# A nanobody against a Rhodobacterales Tat pathway signal sequence domain protein

A leucine on one of the target's strands was the landmark of this site, with the nanobody's CDR3 loop gathered around its nonpolar side chain. The target was a Tat pathway signal sequence domain protein from Rhodobacterales. None of these binders was made or assayed, and all structures and binding effects were computed.

Target sequence: MLLGQEGAAQAAPSISVEMNQIQQHEGACQLTFMLRNTLESDIATLVFETVLLTKDGAVNRLTLFDMRDVPSGTPRVRQFNVPALACVDLGQVLINGVAECSGNALDAQTCIQALQFPSRIDVEILG

Starting nanobody: QVQLQESGGGLVQAGGSLRLSCAASGRIDGLLMMGWYRQAPGKERELVATIFVIGYLYYADSVRGRFTIARDNAKNTVYLQMNSLNPEDTAVYYCNAVDANYTRLTLRIYWGQGTQVTVSS

A model of the two together, with the target as the first chain:
């Protein structure tokens, strides 16, 4: 079996929205996302309709996470301070909908279909 | 405002099954989830199961593998199939719904009146 040739195949282009870190601040839980765009086109606007869930799966709150622009090939770090939330209470981040996902040369359907939501921490993104 | 109507409770022997249903009616801005809580005498109300409109499910550890939640896609109705019931499942079961409005960033939380489930040994 020739593994080197198959292993060199290019990964499909995607928009990775990674749950990277949460950090307790006084009066707020800070959520840090790492975004990587391997499409050939820039994302001009990316906005999520989000629900924060407790560890027991209960709805804590609604929020909009405006990720702003995500250029092709340039990673972006986006941080959000969620007031009146203890990080220990945060269980999951639910992407309930995508309010905007587009760019000058990037239609909404292609943009949304390319989204991936990995997590490097115990808080998962459901989406 | 939203109203929740539960049905399907009753008396059943241990090892038996019941199916609860809950229908939501009234003005719904953006239904986020429906689910079931329960409260036994002298205990706090606990979450049993939820189903999110986008398809995600949650079950309490005490019911996982025995209870199944499902939603009728054509209706705002949720069902809880409860199998292998034991006396510790005896409680009032409350339907719960959360309605979301992203324009106003508001949540509205609704509760049914409850339906009694009694599991005899």
């Amino acid at each position: 079996m020739l593994l080197g040739q198959e292993g060199a195949a290019q990964a499909a282009p995607s928009i990775s929205v990674e749950m990277n870190q949460i950090q307790q601040h006084e009066g707020a839980c800070q959520l840090t996302f790492m975004l990587r765009n391997t499409l050939e086109s820039d994302i001009a606007t990316l906005v999520f309709e989000t629900v924060l869930l407790t560890k027991d799966g209960a709805v804590n709150r609604l929020t909009l996470f405006d990720m702003r622009d995500v250029p092709s090939g340039t990673p972006r770090v986006r941080q959000f301070n969620v007031p009146a939330l203890a990080c220990v209470d945060l269980g999951q981040v639910l992407i309930n909908g995508v309010a905007e996902c587009s760019g000058n040369a990037l239609d909404a359907q292609t943009c949304i279909q390319a989204l991936q939501f990995p997590s490097r921490i115990d808080v998962e993104i459901l989406g | 405002q939203v109203q929740l109507q539960e049905s399907g409770g009753g008396l059943v022997q241990a090892g038996g099954s019941l199916r609860l249903s809950c229908a939501a009616s009234g003005r719904i801005d953006g239904l986020l989830m429906m689910g079931w809580y329960r409260q036994a005498p002298g205990k706090e109300r606990e979450l049993v199961a939820t189903i999110f409109v986008i398809g995600y499910l949650y079950y309490a550890d005490s019911v996982r593998g025995r209870f199944t939640i499902a939603r009728d896609n054509a209706k705002n109705t949720v069902y809880l199939q409860m199998n292998s019931l034991n006396p510790e499942d005896t409680a009032v079961y409350y339907c719960n719904a959360v309605d979301a409005n992203y324009t106003r960033l508001t949540l509205r939380i609704y509760w049914g009146q409850g339906t009694q489930v009694t599991v005899s040994s």

Residues are numbered sequentially along each chain, without an antibody numbering scheme. In the starting model, the landmark leucine, Leu62, met the binder's Ala100, Tyr102 and Leu107, while binder Leu105 lay further along the same strand. CDR1 touched target Val51, Val59 and Asn96, and CDR2 reached across to target Leu53, Asp56, Leu94 and Leu126. Each trial made substitutions in the current lead, the best design up to that point, and was compared with it.

## Trial 1: Positions 52 and 102

Changing the binder's phenylalanine 52 to tyrosine and tyrosine 102 to serine made predicted affinity far lower. In the starting design, Phe52 of CDR2 rested on target Leu53, Val59 and Leu94. Tyr102 of CDR3 lay against target Glu49, Thr50, Leu62 and Leu64 and hydrogen bonded to the Thr50 backbone.

The variant could not be placed reliably on the target. Serine keeps a hydroxyl but lacks the ring's reach and surface, a plausible cause of the loss, although the two substitutions were not separated. The starting design remained the current lead.

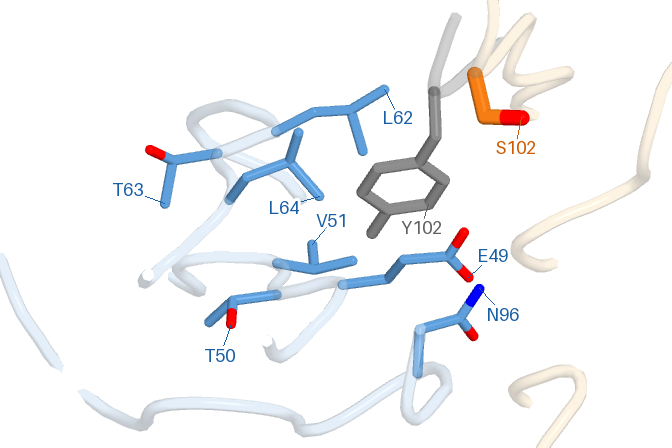
Tyrosine 102 to serine, laid onto the earlier design's pose, with the old side chain gray, the new one orange, and target residues including Glu49, Thr50 and Leu62 blue. These views use one predicted model apiece and draw its polar contacts as dashes; a bond that most other predictions lack is treated as absent in the text.

## Trial 2: Positions 100 and 105

With alanine 100 to asparagine and leucine 105 to serine, predicted affinity was much lower. Both positions lay in CDR3, where Ala100 had touched target Leu62 and Leu105 had covered target Thr63 and Leu64. No dependable model of the new complex emerged. Polar groups give up favorable contacts with water when buried against leucines, which may explain the result. Neither substitution was kept.

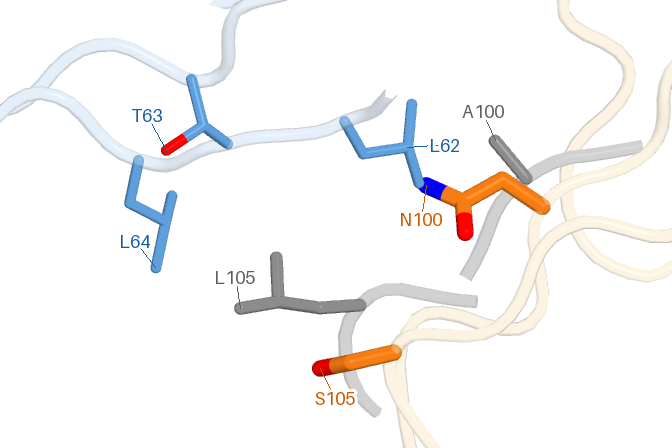
Leucine 105 to serine and alanine 100 to asparagine, laid onto the earlier pose beside target Leu62, Thr63 and Leu64.

## Trial 3: Positions 56, 100 and 102

Tyrosine 56 to leucine, alanine 100 to asparagine and tyrosine 102 to phenylalanine together gave lower predicted affinity, and the current lead stood. Tyr56 of CDR2 had leaned on target Leu126, while the other two residues flanked target Leu62. The variant's binding geometry was uncertain. Asn100 had now appeared in two unfavorable variants, hinting that an amide suited this spot poorly, but the lost ring at 56 or hydroxyl at 102 could also have mattered.

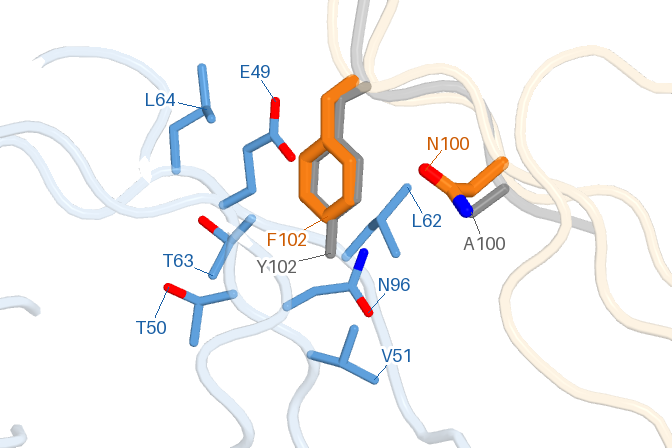
Tyrosine 102 to phenylalanine and alanine 100 to asparagine, near target Glu49, Thr50, Leu62 and Leu64.

## Trial 4: Positions 102 and 107

Tyrosine 102 to asparagine, paired with leucine 107 to aspartate, left predicted affinity far lower. Leu107 of CDR3 had sat against target Val59, Arg61 and Leu62. An aspartate might in principle pair with that arginine, but there was no trustworthy pose to support the idea. More likely, placing a charge beside valine and leucine while also removing the ring at 102 cost too much nonpolar contact. The variant was discarded.

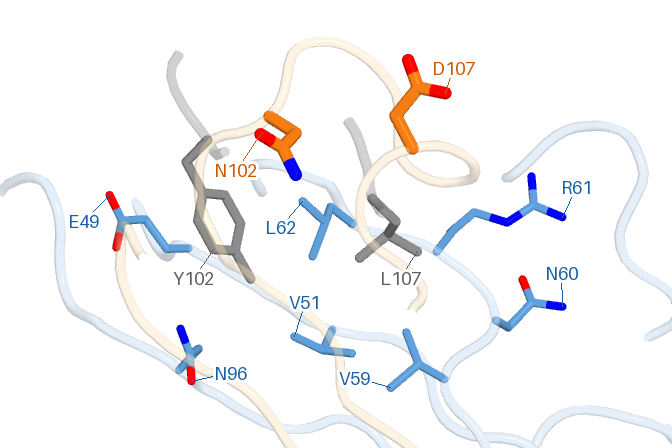
Tyrosine 102 to asparagine and leucine 107 to aspartate, laid onto the earlier pose with target Glu49, Val59, Arg61 and Leu62.

## Trial 5: Positions 102 and 107

After tyrosine 102 to phenylalanine and leucine 107 to tyrosine, predicted affinity was higher. Phe102 gave up the hydrogen bond to target Thr50 but retained the ring's neighbors and added target Asn96. Tyr107 stayed against target Val59 and Leu62, left Arg61, and formed hydrogen bonds to the backbone of Val59 and Asn60. Meanwhile, binder Leu32 and Met33 lost touch with target Val59.

The hydroxyl at 102 was evidently dispensable here, and a broad ring at 107 may have covered the strand better than leucine did. The pair shared the credit, and this variant became the current lead.

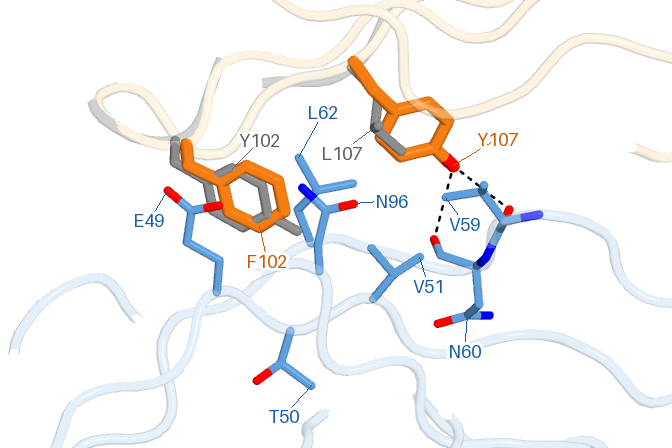
Tyrosine 102 to phenylalanine and leucine 107 to tyrosine, with target Thr50, Val59, Asn60, Leu62 and Asn96.

## Trial 6: Positions 100 and 107

Alanine 100 to glycine and tyrosine 107 to phenylalanine took predicted affinity higher again. Lacking alanine's methyl group, Gly100 only grazed target Leu62. Phe107 lost the backbone hydrogen bonds but lay along target Val59, Asn60 and Leu62. Binder Leu32 exchanged its contacts with target Val51 and Asn96 for Leu62.

A hydrogen bond at an interface replaces one with water, so the hydroxyl may have earned little. Glycine may also have let the loop settle differently. The contacts did not decide between these explanations, and both substitutions entered the current lead.

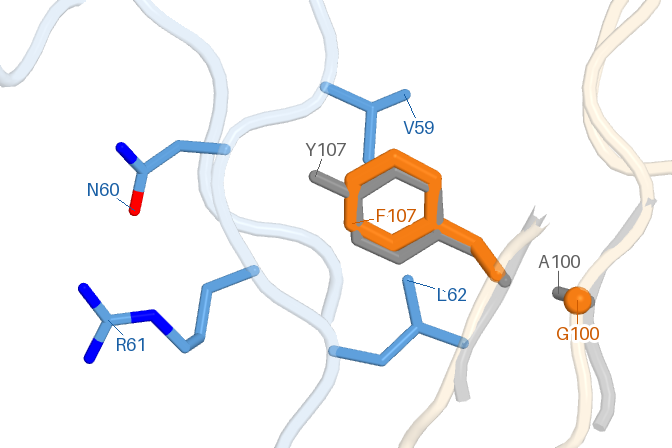
Tyrosine 107 to phenylalanine and alanine 100 to glycine, beside target Val59, Asn60, Arg61 and Leu62.

## Trial 7: Positions 28 and 56

Isoleucine 28 to leucine with tyrosine 56 to phenylalanine left predicted affinity essentially unchanged. Position 28 in CDR1 made no lasting contact with the target in either form. Phe56 kept target Leu126 and also reached Leu94 and Gly127, yet this wider footprint brought no clear benefit to the pair. The current lead stayed as it was.

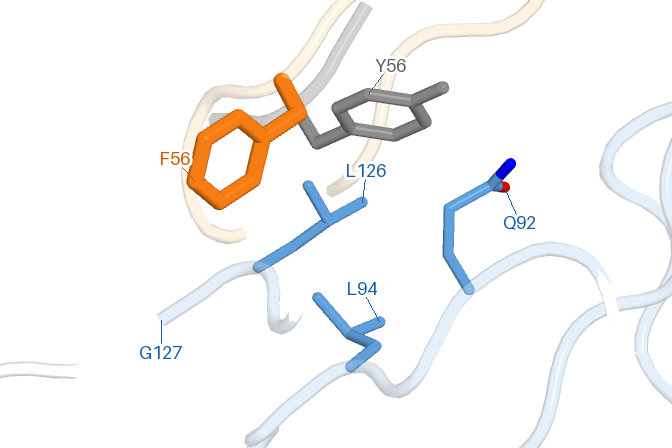
Tyrosine 56 to phenylalanine, among target Gln92, Leu94, Leu126 and Gly127.

## Trial 8: Positions 102 and 106

The substitutions phenylalanine 102 to arginine and threonine 106 to tryptophan produced far lower predicted affinity and were dropped. In the current lead, Phe102 fitted against target Glu49, Thr50, Leu62 and Asn96, whereas Thr106 merely brushed Leu62. The variant had no well-defined placement. Despite the nearby glutamate, a flexible, charged arginine was probably a poor replacement for a flat ring, though the bulky tryptophan could also have disturbed CDR3.

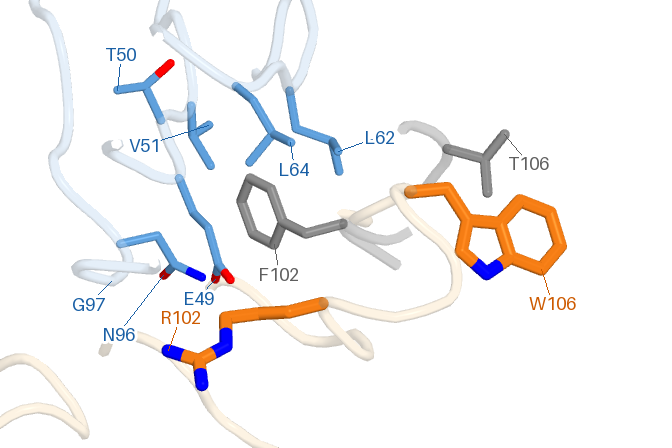
Phenylalanine 102 to arginine and threonine 106 to tryptophan, with target Glu49, Thr50, Leu62 and Asn96.

## Trial 9: Positions 102 and 105

When phenylalanine 102 went to isoleucine and leucine 105 to tyrosine, predicted affinity was much lower. Phe102 had spanned target Thr50 and Leu62, and Leu105 had rested on target Thr63. The new contacts could not be established. Isoleucine is nonpolar but branched and shorter, so hydrophobicity alone may not have sufficed at 102. Alternatively, tyrosine may have been too large at 105. The current lead was retained.

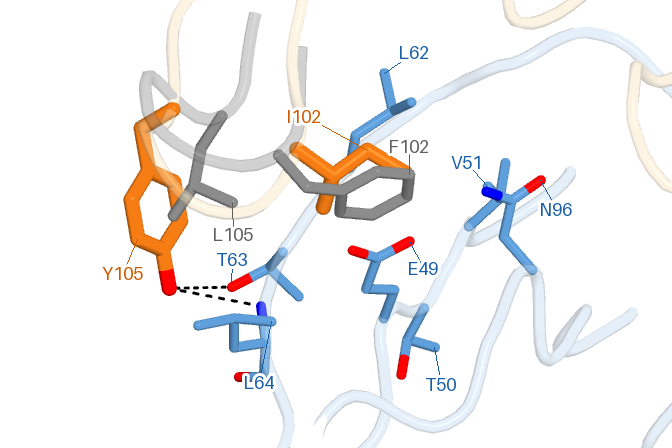
Phenylalanine 102 to isoleucine and leucine 105 to tyrosine, near target Thr50, Leu62, Thr63 and Leu64.

## Trial 10: Positions 54 and 102

Combining isoleucine 54 to valine with phenylalanine 102 to glutamine sent predicted affinity far lower. Ile54 of CDR2 had contacted target Leu94 and Asn96, the latter also a neighbor of Phe102. With no reliable complex to inspect, a reasonable inference was that shortening one nonpolar side chain and turning the other into an amide weakened adjoining parts of the interface. Neither was carried forward.

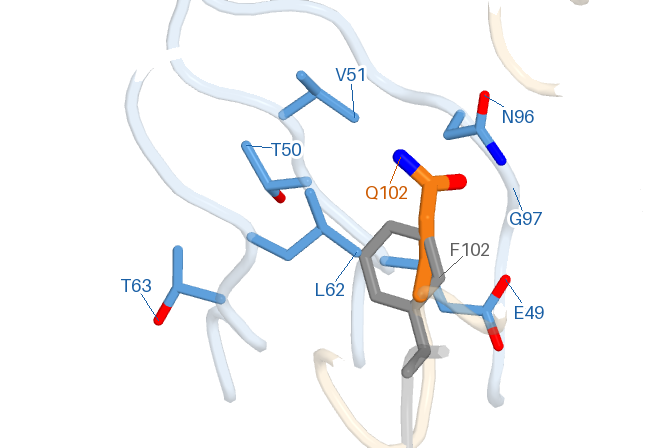
Phenylalanine 102 to glutamine, laid onto the earlier pose with target Glu49, Thr50, Leu62 and Asn96.

## Trial 11: Positions 56, 58 and 99

Tyrosine 56 to phenylalanine, tyrosine 58 to phenylalanine and aspartate 99 to leucine yielded higher predicted affinity. Phe56 again extended from target Leu126 to Leu94 and Gly127. Nearby in CDR2, Tyr58 had only skimmed target Asp56, but Phe58 settled against Leu53, Gly57 and Gln92. Position 99 in CDR3 had no persistent target contact before or after.

Since Phe56 had brought no clear gain in trial 7, the closer fit of the less polar ring at 58 was an attractive explanation. An indirect effect of removing the charge at 99 remained possible. All three joined the current lead.

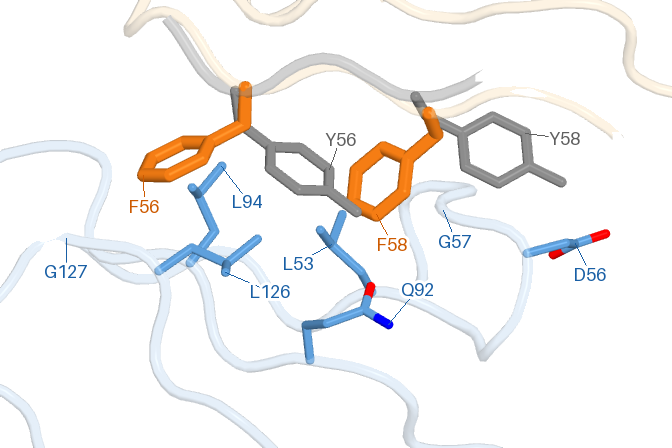
Tyrosine 58 to phenylalanine and tyrosine 56 to phenylalanine, with target Leu53, Gly57, Gln92, Leu94 and Leu126.

## Trial 12: Positions 52 and 109

With phenylalanine 52 to tyrosine and isoleucine 109 to histidine, predicted affinity was higher. Tyr52 preserved the ring's contacts with target Leu53 and Leu94 and added a hydrogen bond to the backbone of Gly57, in a target loop. Neither residue at 109 in CDR3 engaged the target steadily, although binder Phe107 gained contact with target Arg61.

Adding a polar bond without sacrificing nonpolar contact plausibly helped, but His109 may have contributed indirectly. The variant became the current lead.

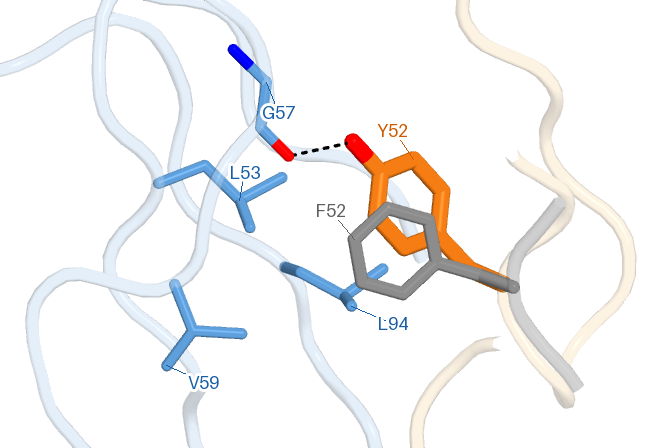
Phenylalanine 52 to tyrosine, beside target Leu53, Gly57, Val59 and Leu94.

## Trial 13: Positions 32, 52 and 102

Leucine 32 to isoleucine, tyrosine 52 to phenylalanine and phenylalanine 102 to tyrosine resulted in lower predicted affinity. In CDR1, Ile32 touched target Val51 and Leu62 just as Leu32 had. Phe52 lost the bond to target Gly57. Tyr102 recovered its bond to the target's Thr50 backbone and traded contact with Asn96 for Thr63.

A hydroxyl thus seemed more useful at 52 than at 102, although the altered branching at 32 clouded the comparison. The current lead was unchanged.

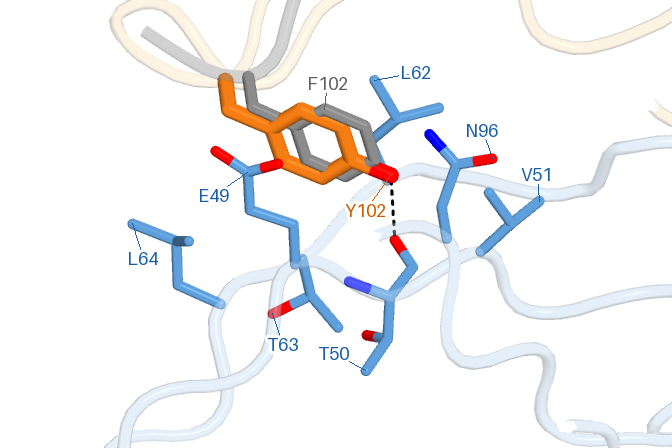
Phenylalanine 102 to tyrosine, with target Thr50, Leu62, Thr63 and Asn96.

## Trial 14: Positions 101 and 102

For asparagine 101 to glycine together with phenylalanine 102 to tyrosine, predicted affinity was lower. Position 101 made only glancing contact with target Leu62 either way. Tyr102 again bonded to the target's Thr50 backbone, gaining Thr63 and losing Asn96, and binder Leu32 parted from target Val51.

This second decline with Tyr102 suggested that accommodating its hydroxyl cost more than the bond returned, though extra flexibility from glycine could not be excluded. Both substitutions were set aside.

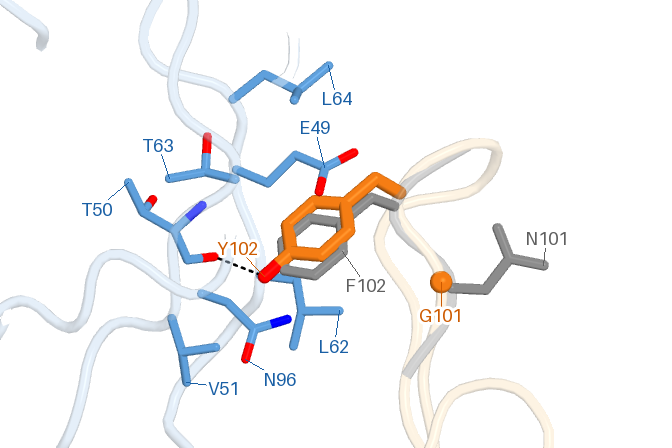
Phenylalanine 102 to tyrosine and asparagine 101 to glycine, near target Thr50, Val51, Leu62 and Asn96.

## Trial 15: Positions 52 and 106

Tyrosine 52 to leucine and threonine 106 to serine lowered predicted affinity. Leu52 still reached target Leu94 but lost Leu53 and the bond to Gly57. Ser106, like threonine, scarcely met target Leu62. Elsewhere, binder Leu32 lost target Leu62, binder Ile54 lost target Asn96, and binder Met33 regained target Val59. The binder's framework residue Leu47 shifted from target Gly57 to Asp56.

The missing ring and hydroxyl at 52 were the likelier cause, given how little changed at 106. Neither substitution was adopted.

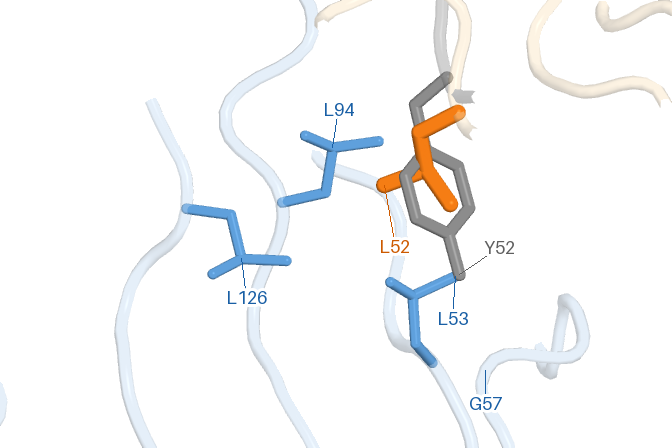
Tyrosine 52 to leucine, with target Leu53, Gly57, Leu94 and Leu126.

## The best design

The lead from trial 12 was the best overall, with far higher predicted affinity than the start and a confidently modelled interface. It differed from the starting nanobody in carrying Tyr52, Phe56, Phe58, Leu99, Gly100, Phe102, Phe107 and His109.

Final nanobody: QVQLQESGGGLVQAGGSLRLSCAASGRIDGLLMMGWYRQAPGKERELVATIYVIGFLFYADSVRGRFTIARDNAKNTVYLQMNSLNPEDTAVYYCNAVLGNFTRLTFRHYWGQGTQVTVSS

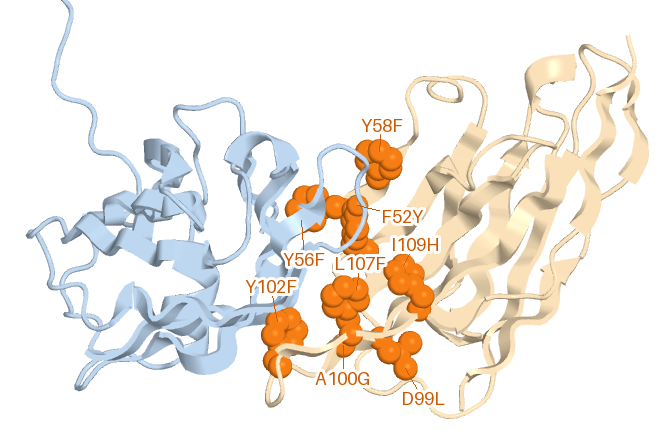
The whole final complex, with the target pale blue, the binder pale orange, and side chains that differ from the start as orange spheres.

## What this target wants from a binder

The predictions favored aromatic rings laid over the target's nonpolar strand residues. In CDR3, this meant phenylalanine at 102 and 107 around target Leu62, supported by Leu105, a small residue at 100, and Leu32 from CDR1. In CDR2, they favored tyrosine at 52, covering target Leu53 and Leu94 while bonding to the Gly57 backbone. Beside it, binder Ile54 met target Leu94 and Asn96, Phe56 met target Leu126 and Gly127, and Phe58 met target Asp56 and Gly57. The binder's Leu99 and His109 were carried along without a steady contact.

Because substitutions always came in groups, these preferences remain inferences. The most consistent warning was against removing the ring at binder position 102, since every variant without it had far lower predicted affinity. The predictions also disfavored variants with asparagine at 100, serine or tyrosine at 105, aspartate at 107, or leucine at 52. Extra hydrogen bonds were no guarantee of improvement: the favored design had a ring hydroxyl at 52 and plain phenyl rings at 56, 58, 102 and 107.